# Nanobody substitutions against a bacterial YdhG-like protein

The target is a bacterial YdhG-like domain-containing protein.

Target sequence: MGKLAEIKTKETDASIEDFINSVASEQKQKDSFTLIQLMQKLTMDNPKIWGTSIIGFGKLRYKSPSSGREVDWFKIGFSPRKANLTIYLCGDVKAQASSLEKLGKHKTGGGCIYINKLSDIDIKVLEEMLTTALSTKQ

Starting nanobody, numbered sequentially along the chain: QLQLVESGGGLVQAGGSLRLSCTASGSVLIMGWFRQGPGKEREFVASINFKYGNTYYADSVKGRFTISRDNAKNTLYLQMNSLKSEDTAVYYCAALGASGTAYGSYHWGKGTRVTVSS

Predicted structure:
Amino acid sequence: MGKLAEIKTKETDASIEDFINSVASEQKQKDSFTLIQLMQKLTMDNPKIWGTSIIGFGKLRYKSPSSGREVDWFKIGFSPRKANLTIYLCGDVKAQASSLEKLGKHKTGGGCIYINKLSDIDIKVLEEMLTTALSTKQ
Amino acid sequence: QLQLVESGGGLVQAGGSLRLSCTASGSVLIMGWFRQGPGKEREFVASINFKYGNTYYADSVKGRFTISRDNAKNTLYLQMNSLKSEDTAVYYCAALGASGTAYGSYHWGKGTRVTVSS
């Protein structure tokens, strides 16, 4: 059995507080704490910094379809970026098309939803979408 | 290491009230309550952001329980009203530390037992 493959995005010991305080936008700082409360409620897991900027919740083994390598991955998470708040569902976001229509202002890409701020969306719809994404994971 | 000390658990009749407290030894960002009933998984009860004051509640306790904080005393409270036998559990304080790293960012108290008799 070969050694498990490593990916660039890894779970770290970085400080959640220091990272959130480094985010220039007070609105993104507030939204980040709301997302932590929500995602801890949904997962019962602690937030961890993955890579340099992702706050991830939970842990699972992901097997790459192309390489067959297994790596650690988070179940759901978010990243407060300069341009947006990135929400990681880590699944098929387009499969939830009816919820996306009710969500509010957003863009999608891959397993992600991009928003400017939580006040642009219905957080109850986001909670439902995250719950659905979690139900498809181990 | 952030230390959390819970108090206020006890035996109460259904329909009664209890107030739980949890004092943290250092700065916190978020605090909350979780509980584990007999033979059940640990579940979320409520949380509060210590800076901004926004709260979250589990559906099963909304309207009956009130989470609050006292920043000066570094203390979390849970006011539990209209208690039901289903609320019987060990209640754990949890906190995301303000000075912490990602490891141990959420610290757990030892728990305080609440028993609701019918």

Every structure and effect described here comes from computational prediction rather than measurement.

## Trial 1

Versus the starting design, the variant changing isoleucine 30 to valine and alanine 102 to glutamate is predicted to be much the weaker binder. The shorter valine still meets target Gln37 but no longer reaches Ile36, and position 102 loses its backbone hydrogen bond with target Ala14. Binder Tyr103 gains target Ile16, while binder Asn54 loses its side-chain bond to Gln37. Either substitution could be responsible.

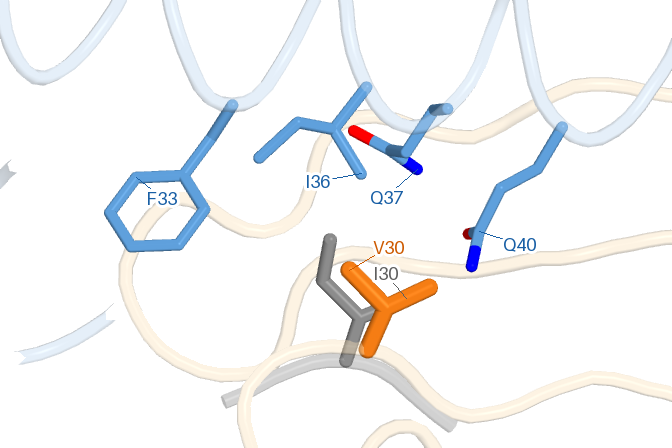
Isoleucine 30 to valine, with the old side chain gray, the new one orange, and target Phe33, Ile36, Gln37 and Gln40 blue. Throughout, dashed lines are the polar contacts of just the one model drawn; some don't hold up in repeat predictions, and the text doesn't count them.

## Trial 2

The computed outcome for glycine 100 to serine with tyrosine 106 to leucine, against the starting design, is a gain. Position 100 gives up its backbone hydrogen bond to target Ser15, and the leucine keeps target Asn46 but not Gln40. Binder Tyr52 gains a hydrogen bond to target Gln29, though the local contacts do not explain the improvement. This variant becomes the baseline.

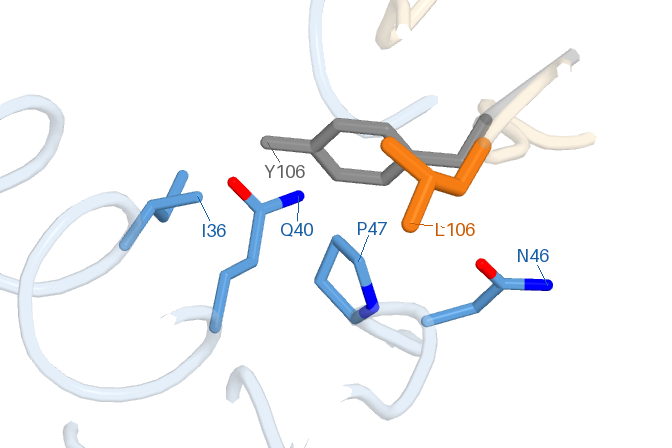
Tyrosine 106 to leucine, with target Ile36, Gln40, Asn46 and Pro47.

## Trial 3

Changing serine 47 to aspartate and serine 99 to threonine reduces predicted affinity. The aspartate keeps the hydrogen bond to target Gln37 and also rests against it, while position 99 loses a marginal contact with target Glu17. Binder Leu29 comes away from target Phe33. Partly burying a charge may be costly, but neither substitution is isolated.

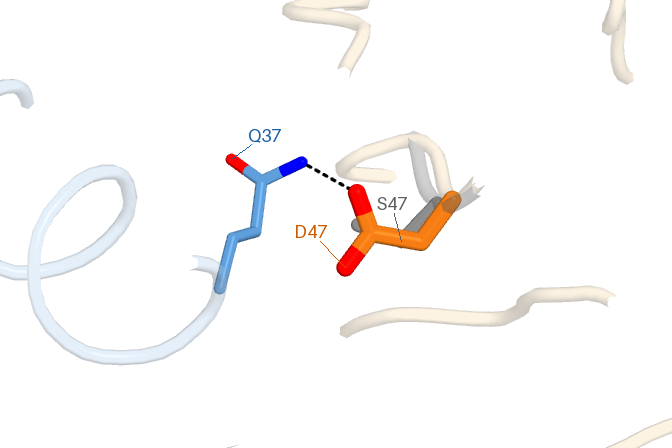
Serine 47 to aspartate, with target Gln37.

## Trial 4

In silico, serine 47 to glutamine, asparagine 49 to tyrosine, serine 100 to histidine and alanine 102 to serine together should lower affinity sharply. In the baseline, binder Ser47 hydrogen-bonds to target Gln37 and binder Asn49 lies against target Phe33. Larger residues may crowd that patch, but the variant cannot be placed reliably enough to tell.

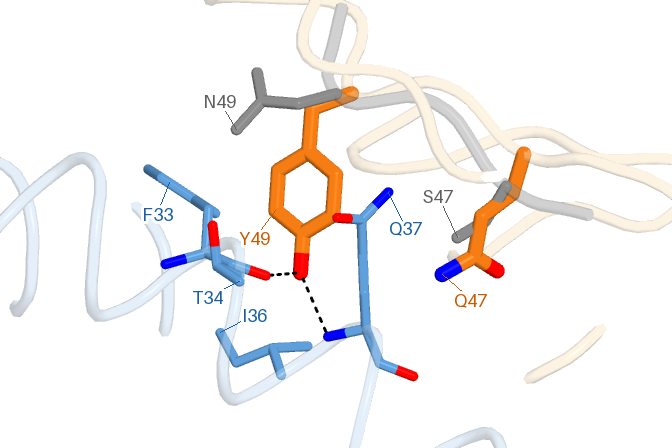
Asparagine 49 to tyrosine and serine 47 to glutamine, with target Phe33, Thr34, Ile36 and Gln37.

## Trial 5

For this binder, tyrosine 52 to phenylalanine is predicted to help binding. Removing the hydroxyl ends a hydrogen bond to target Gln29, but the ring now lies along target Glu26 and Gln29 as well as Lys30 and Phe33. Binder Lys51 gains hydrogen bonds to target Asn21 and Gln29, although binder Leu29 leaves Phe33. The plain ring probably fits this helix better and frees Gln29 for the lysine. Phe52 joins the baseline.

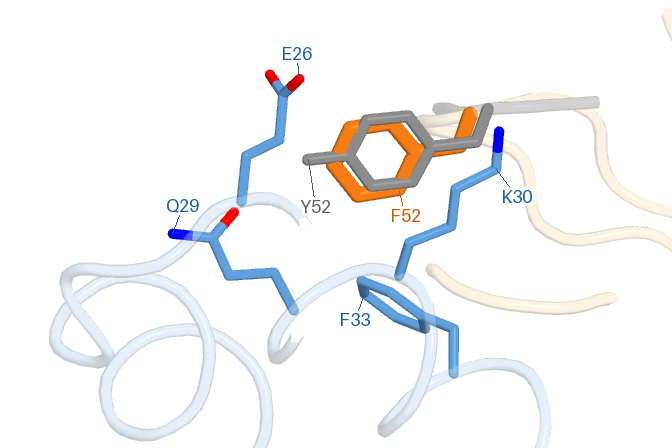
Tyrosine 52 to phenylalanine, with target Glu26, Gln29, Lys30 and Phe33.

## Trial 6

With asparagine 54 changed to serine, the nanobody is expected to bind about as strongly as the baseline. The side-chain hydrogen bonds to target Thr34 and Gln37 go, but the backbone bond to Gln37 stays. New packing of binder Lys51 against target Phe33, and binder Tyr56 against Gln37, may compensate. The baseline is unchanged.

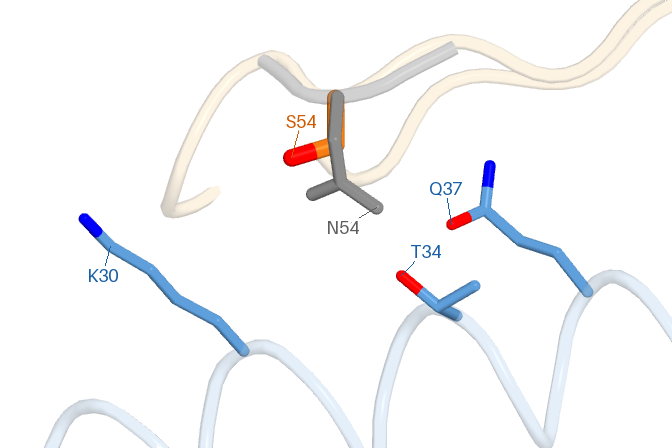
Asparagine 54 to serine, with target Lys30, Thr34 and Gln37.

## Trial 7

Versus the baseline, the variant changing alanine 98 to tyrosine and glycine 104 to glutamine is modelled as the weaker binder. Position 98 only grazes target Glu17 either way. Binder Gln104 reaches the backbone of target Ile16 and Glu17, and binder Leu29 regains target Phe33, but the glycine's backbone hydrogen bond to target Asn46 is lost. That may be a poor exchange.

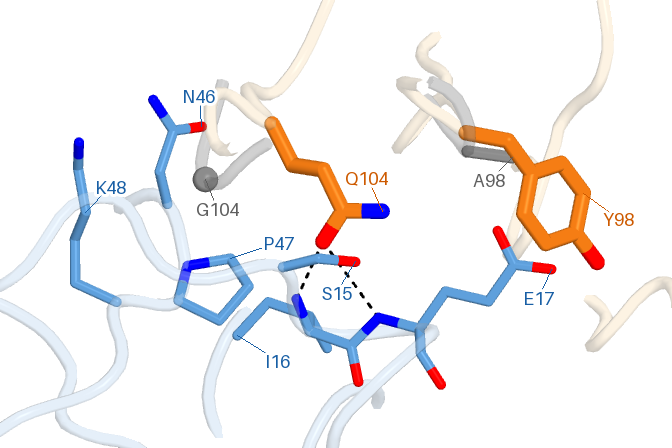
Glycine 104 to glutamine and alanine 98 to tyrosine, with target Ile16, Glu17 and Asn46.

## Trial 8

The predicted outcome for alanine 102 to valine, compared with the baseline, is a loss. Neither residue holds a lasting contact with the target, so the contacts offer no explanation. A branched side chain might disturb the shape of the binder's loop.

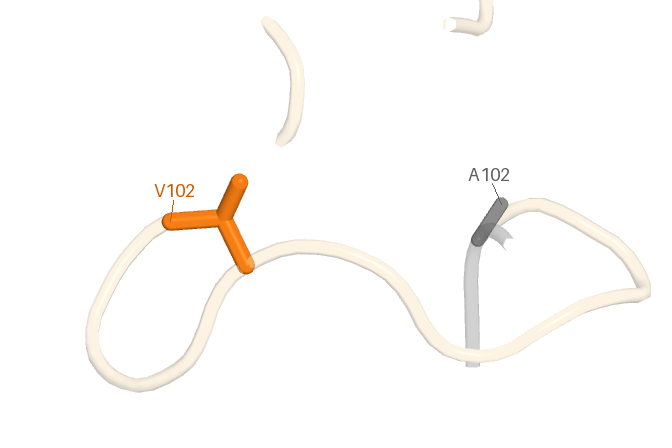
Alanine 102 to valine, with the old binder laid onto the new pose and no target residue near enough to draw.

## Trial 9

Changing threonine 55 to tyrosine and serine 105 to glutamine reduces computed affinity. Before and after, position 55 only brushes target Gln37 and position 105 only brushes target Asn46. The added bulk buys no new interaction, and the contacts leave the loss unexplained.

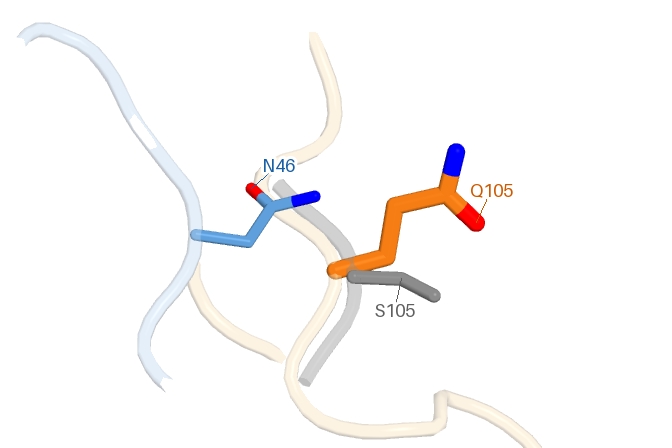
Serine 105 to glutamine, with target Asn46.

## Trial 10

In silico, leucine 29 to tyrosine, phenylalanine 52 to tyrosine, glycine 104 to alanine and serine 105 to tyrosine should lower affinity greatly. The set undoes the favorable change at 52 and replaces both binder Leu29, which sits against target Ile16 and Glu17, and the glycine that bonds to target Asn46. The new complex is too uncertain for its contacts to be read.

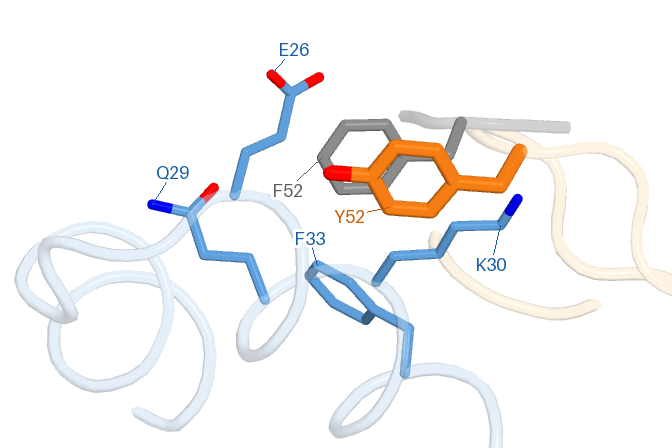
Phenylalanine 52 to tyrosine, with target Glu26, Gln29, Lys30 and Phe33.

## Trial 11

For this binder, tyrosine 56 to asparagine is expected to hinder binding. The tyrosine lies against target Leu38 and Lys41 and hydrogen-bonds to target Glu127, whereas the short amide only skims Gln37, Leu38 and Lys41. In this background, nothing appears to make up for the missing ring and hydroxyl.

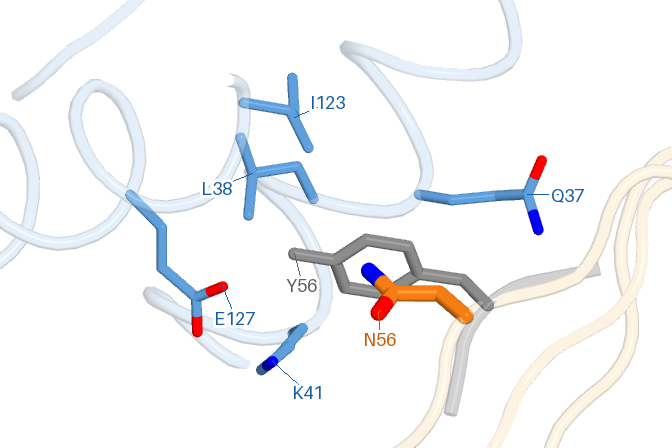
Tyrosine 56 to asparagine, with target Gln37, Leu38, Lys41 and Glu127.

## Trial 12

With only serine 105 changed to glutamine, the nanobody is predicted to bind less strongly. Both residues sit at the edge of contact with target Asn46, so the cause is not visible. The result does show that this substitution is unfavorable without its partner from trial 9.

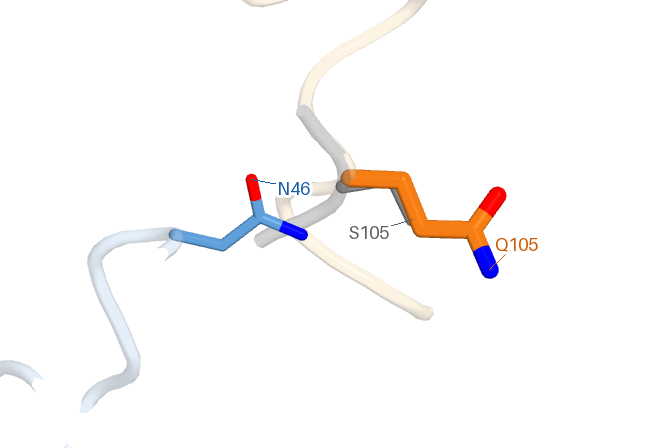
Serine 105 to glutamine, with target Asn46.

## Trial 13

Versus the baseline, the glycine 104 to leucine variant is computed to be a far weaker binder. The backbone hydrogen bond to target Asn46 disappears as the leucine settles against target Ile16 and Glu17. Binder Leu29 gains target Phe33 and binder Tyr103 gains target Asp13, evidently without making up the difference. Taken with trial 7, this suggests that glycine's small size or backbone freedom lets the loop approach Asn46.

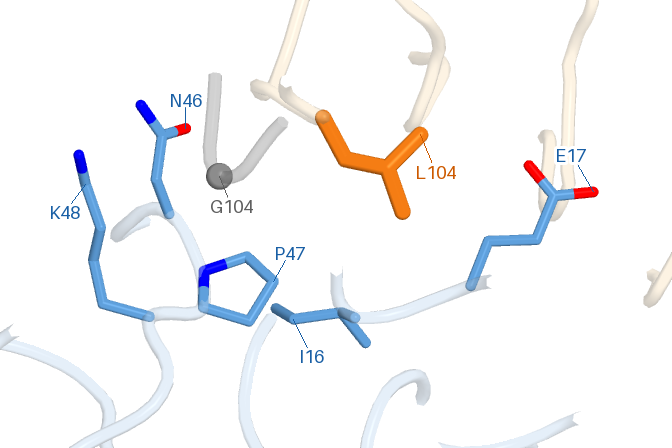
Glycine 104 to leucine, with target Ile16, Glu17 and Asn46.

## Trial 14

The modelled outcome for serine 105 to glutamate, against the baseline, is a loss. Contact with target Asn46 stays marginal and explains little. Since neutral glutamine is also unfavorable, side-chain length or loop shape seems a likelier cause than charge.

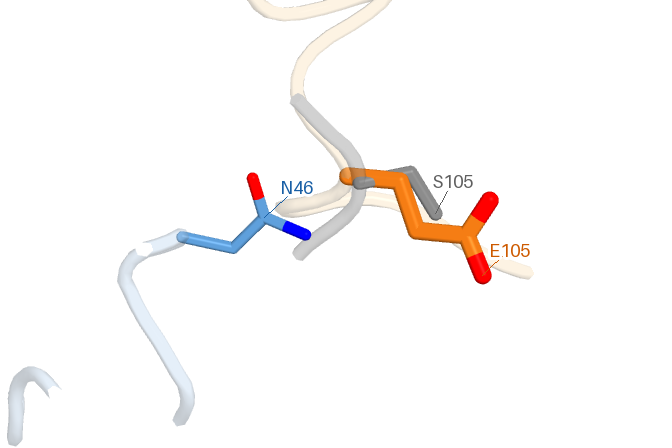
Serine 105 to glutamate, with target Asn46.

## Trial 15

Changing serine 47 to threonine, tyrosine 103 to glutamine, serine 105 to tyrosine and leucine 106 to valine reduces predicted affinity. The threonine preserves the hydrogen bonding to target Gln37. Binder Gln103, Tyr105 and the Val106 backbone form new bonds to target Ser15, Lys48 and Asn46, respectively, but the leucine's packing against target Met44 is gone. Such polar bonds compete with water and may not repay lost hydrophobic contact.

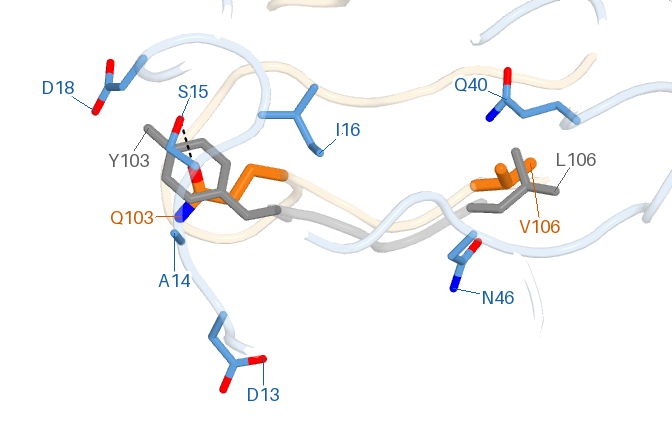
Tyrosine 103 to glutamine and leucine 106 to valine, with target Asp13, Ser15, Gln40 and Asn46.

## Trial 16

In silico, leucine 29 to valine with asparagine 54 to histidine should lower affinity steeply. The valine keeps target Glu17 but trades Ile16 for Phe33, which binder Ile30 no longer contacts. The histidine leans on target Lys30 and still bonds to Thr34, but loses all hydrogen bonding to Gln37, against which binder Tyr56 now rests. Serine at 54 keeps the backbone bond to Gln37 and is tolerated, so that bond may matter, though the valine could share the blame.

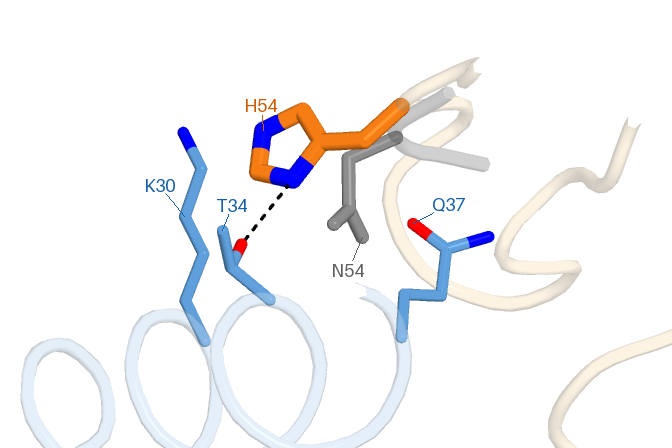
Asparagine 54 to histidine, with target Lys30, Thr34 and Gln37.

## Trial 17

For this binder, asparagine 54 to serine, tyrosine 56 to asparagine, glycine 97 to alanine and tyrosine 103 to threonine are together predicted to help binding. Binder Ser54 keeps only the backbone bond to target Gln37, and binder Ser47 loses its own backbone bond there. Binder Asn56 gives up the tyrosine's interactions, Ala97 has no stable target partner, and Thr103 remains peripheral.

These contacts do not explain the gain. Alone, the change at 54 is neutral and that at 56 unfavorable, so the benefit presumably involves 97, 103 or the combination. All four enter the baseline.

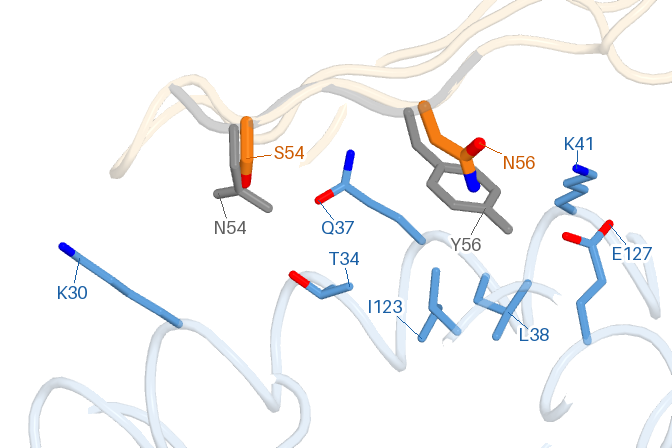
Tyrosine 56 to asparagine and asparagine 54 to serine, with target Thr34, Gln37, Leu38, Lys41 and Glu127.

## The final design

The trial 17 variant is the best overall, with far better predicted binding than the start. It carries Phe52, Ser54, Asn56, Ala97, Ser100, Thr103 and Leu106.

Final sequence: QLQLVESGGGLVQAGGSLRLSCTASGSVLIMGWFRQGPGKEREFVASINFKFGSTNYADSVKGRFTISRDNAKNTLYLQMNSLKSEDTAVYYCAALAASSTATGSLHWGKGTRVTVSS

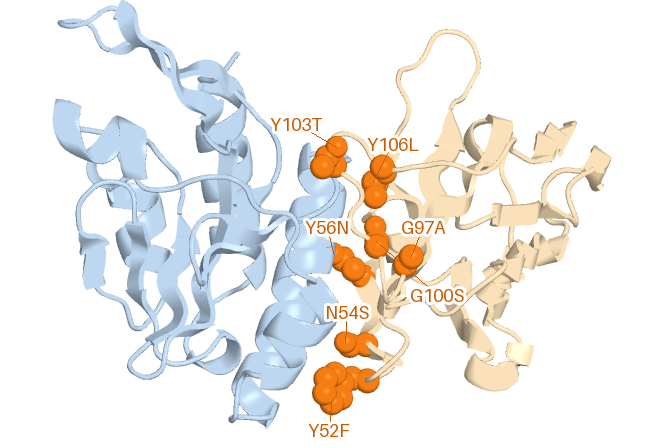
The final complex, with the target pale blue, the binder pale orange and side chains that differ from the start as orange spheres.

## What this target wants

The predictions favor a binder that covers the target's helical face from Glu26 to Lys41. Phenylalanine suits binder position 52 better than tyrosine, the only gain traced to a single substitution. Binder Ile30, Asn49 and Lys51 join it around target Phe33, while binder Ser47, Asn49 and the backbone at 54 hydrogen-bond to target Gln37. Either serine or asparagine serves at 54.

The target's neighboring loop takes hydrophobic packing and backbone hydrogen bonds. Binder Phe34, Arg42, Leu106 and Trp108 gather around target Met44, binder Leu96 meets target Pro47, and binder Gly104 pairs with the backbone of target Asn46. Elsewhere, binder Asp59 forms a salt bridge with target Lys124.

On the binder, the predictions favor keeping glycine at 104 and serine at 105, and avoiding valine at 102. Replacements at 29, 30, 47 and 49 also fare poorly, though they are tested only in combination. Tyrosine at 56 is preferred to asparagine unless the accompanying substitutions come too. Extra contacts from bulkier residues are a poor guide here, particularly when they come at the expense of the backbone bond to target Asn46.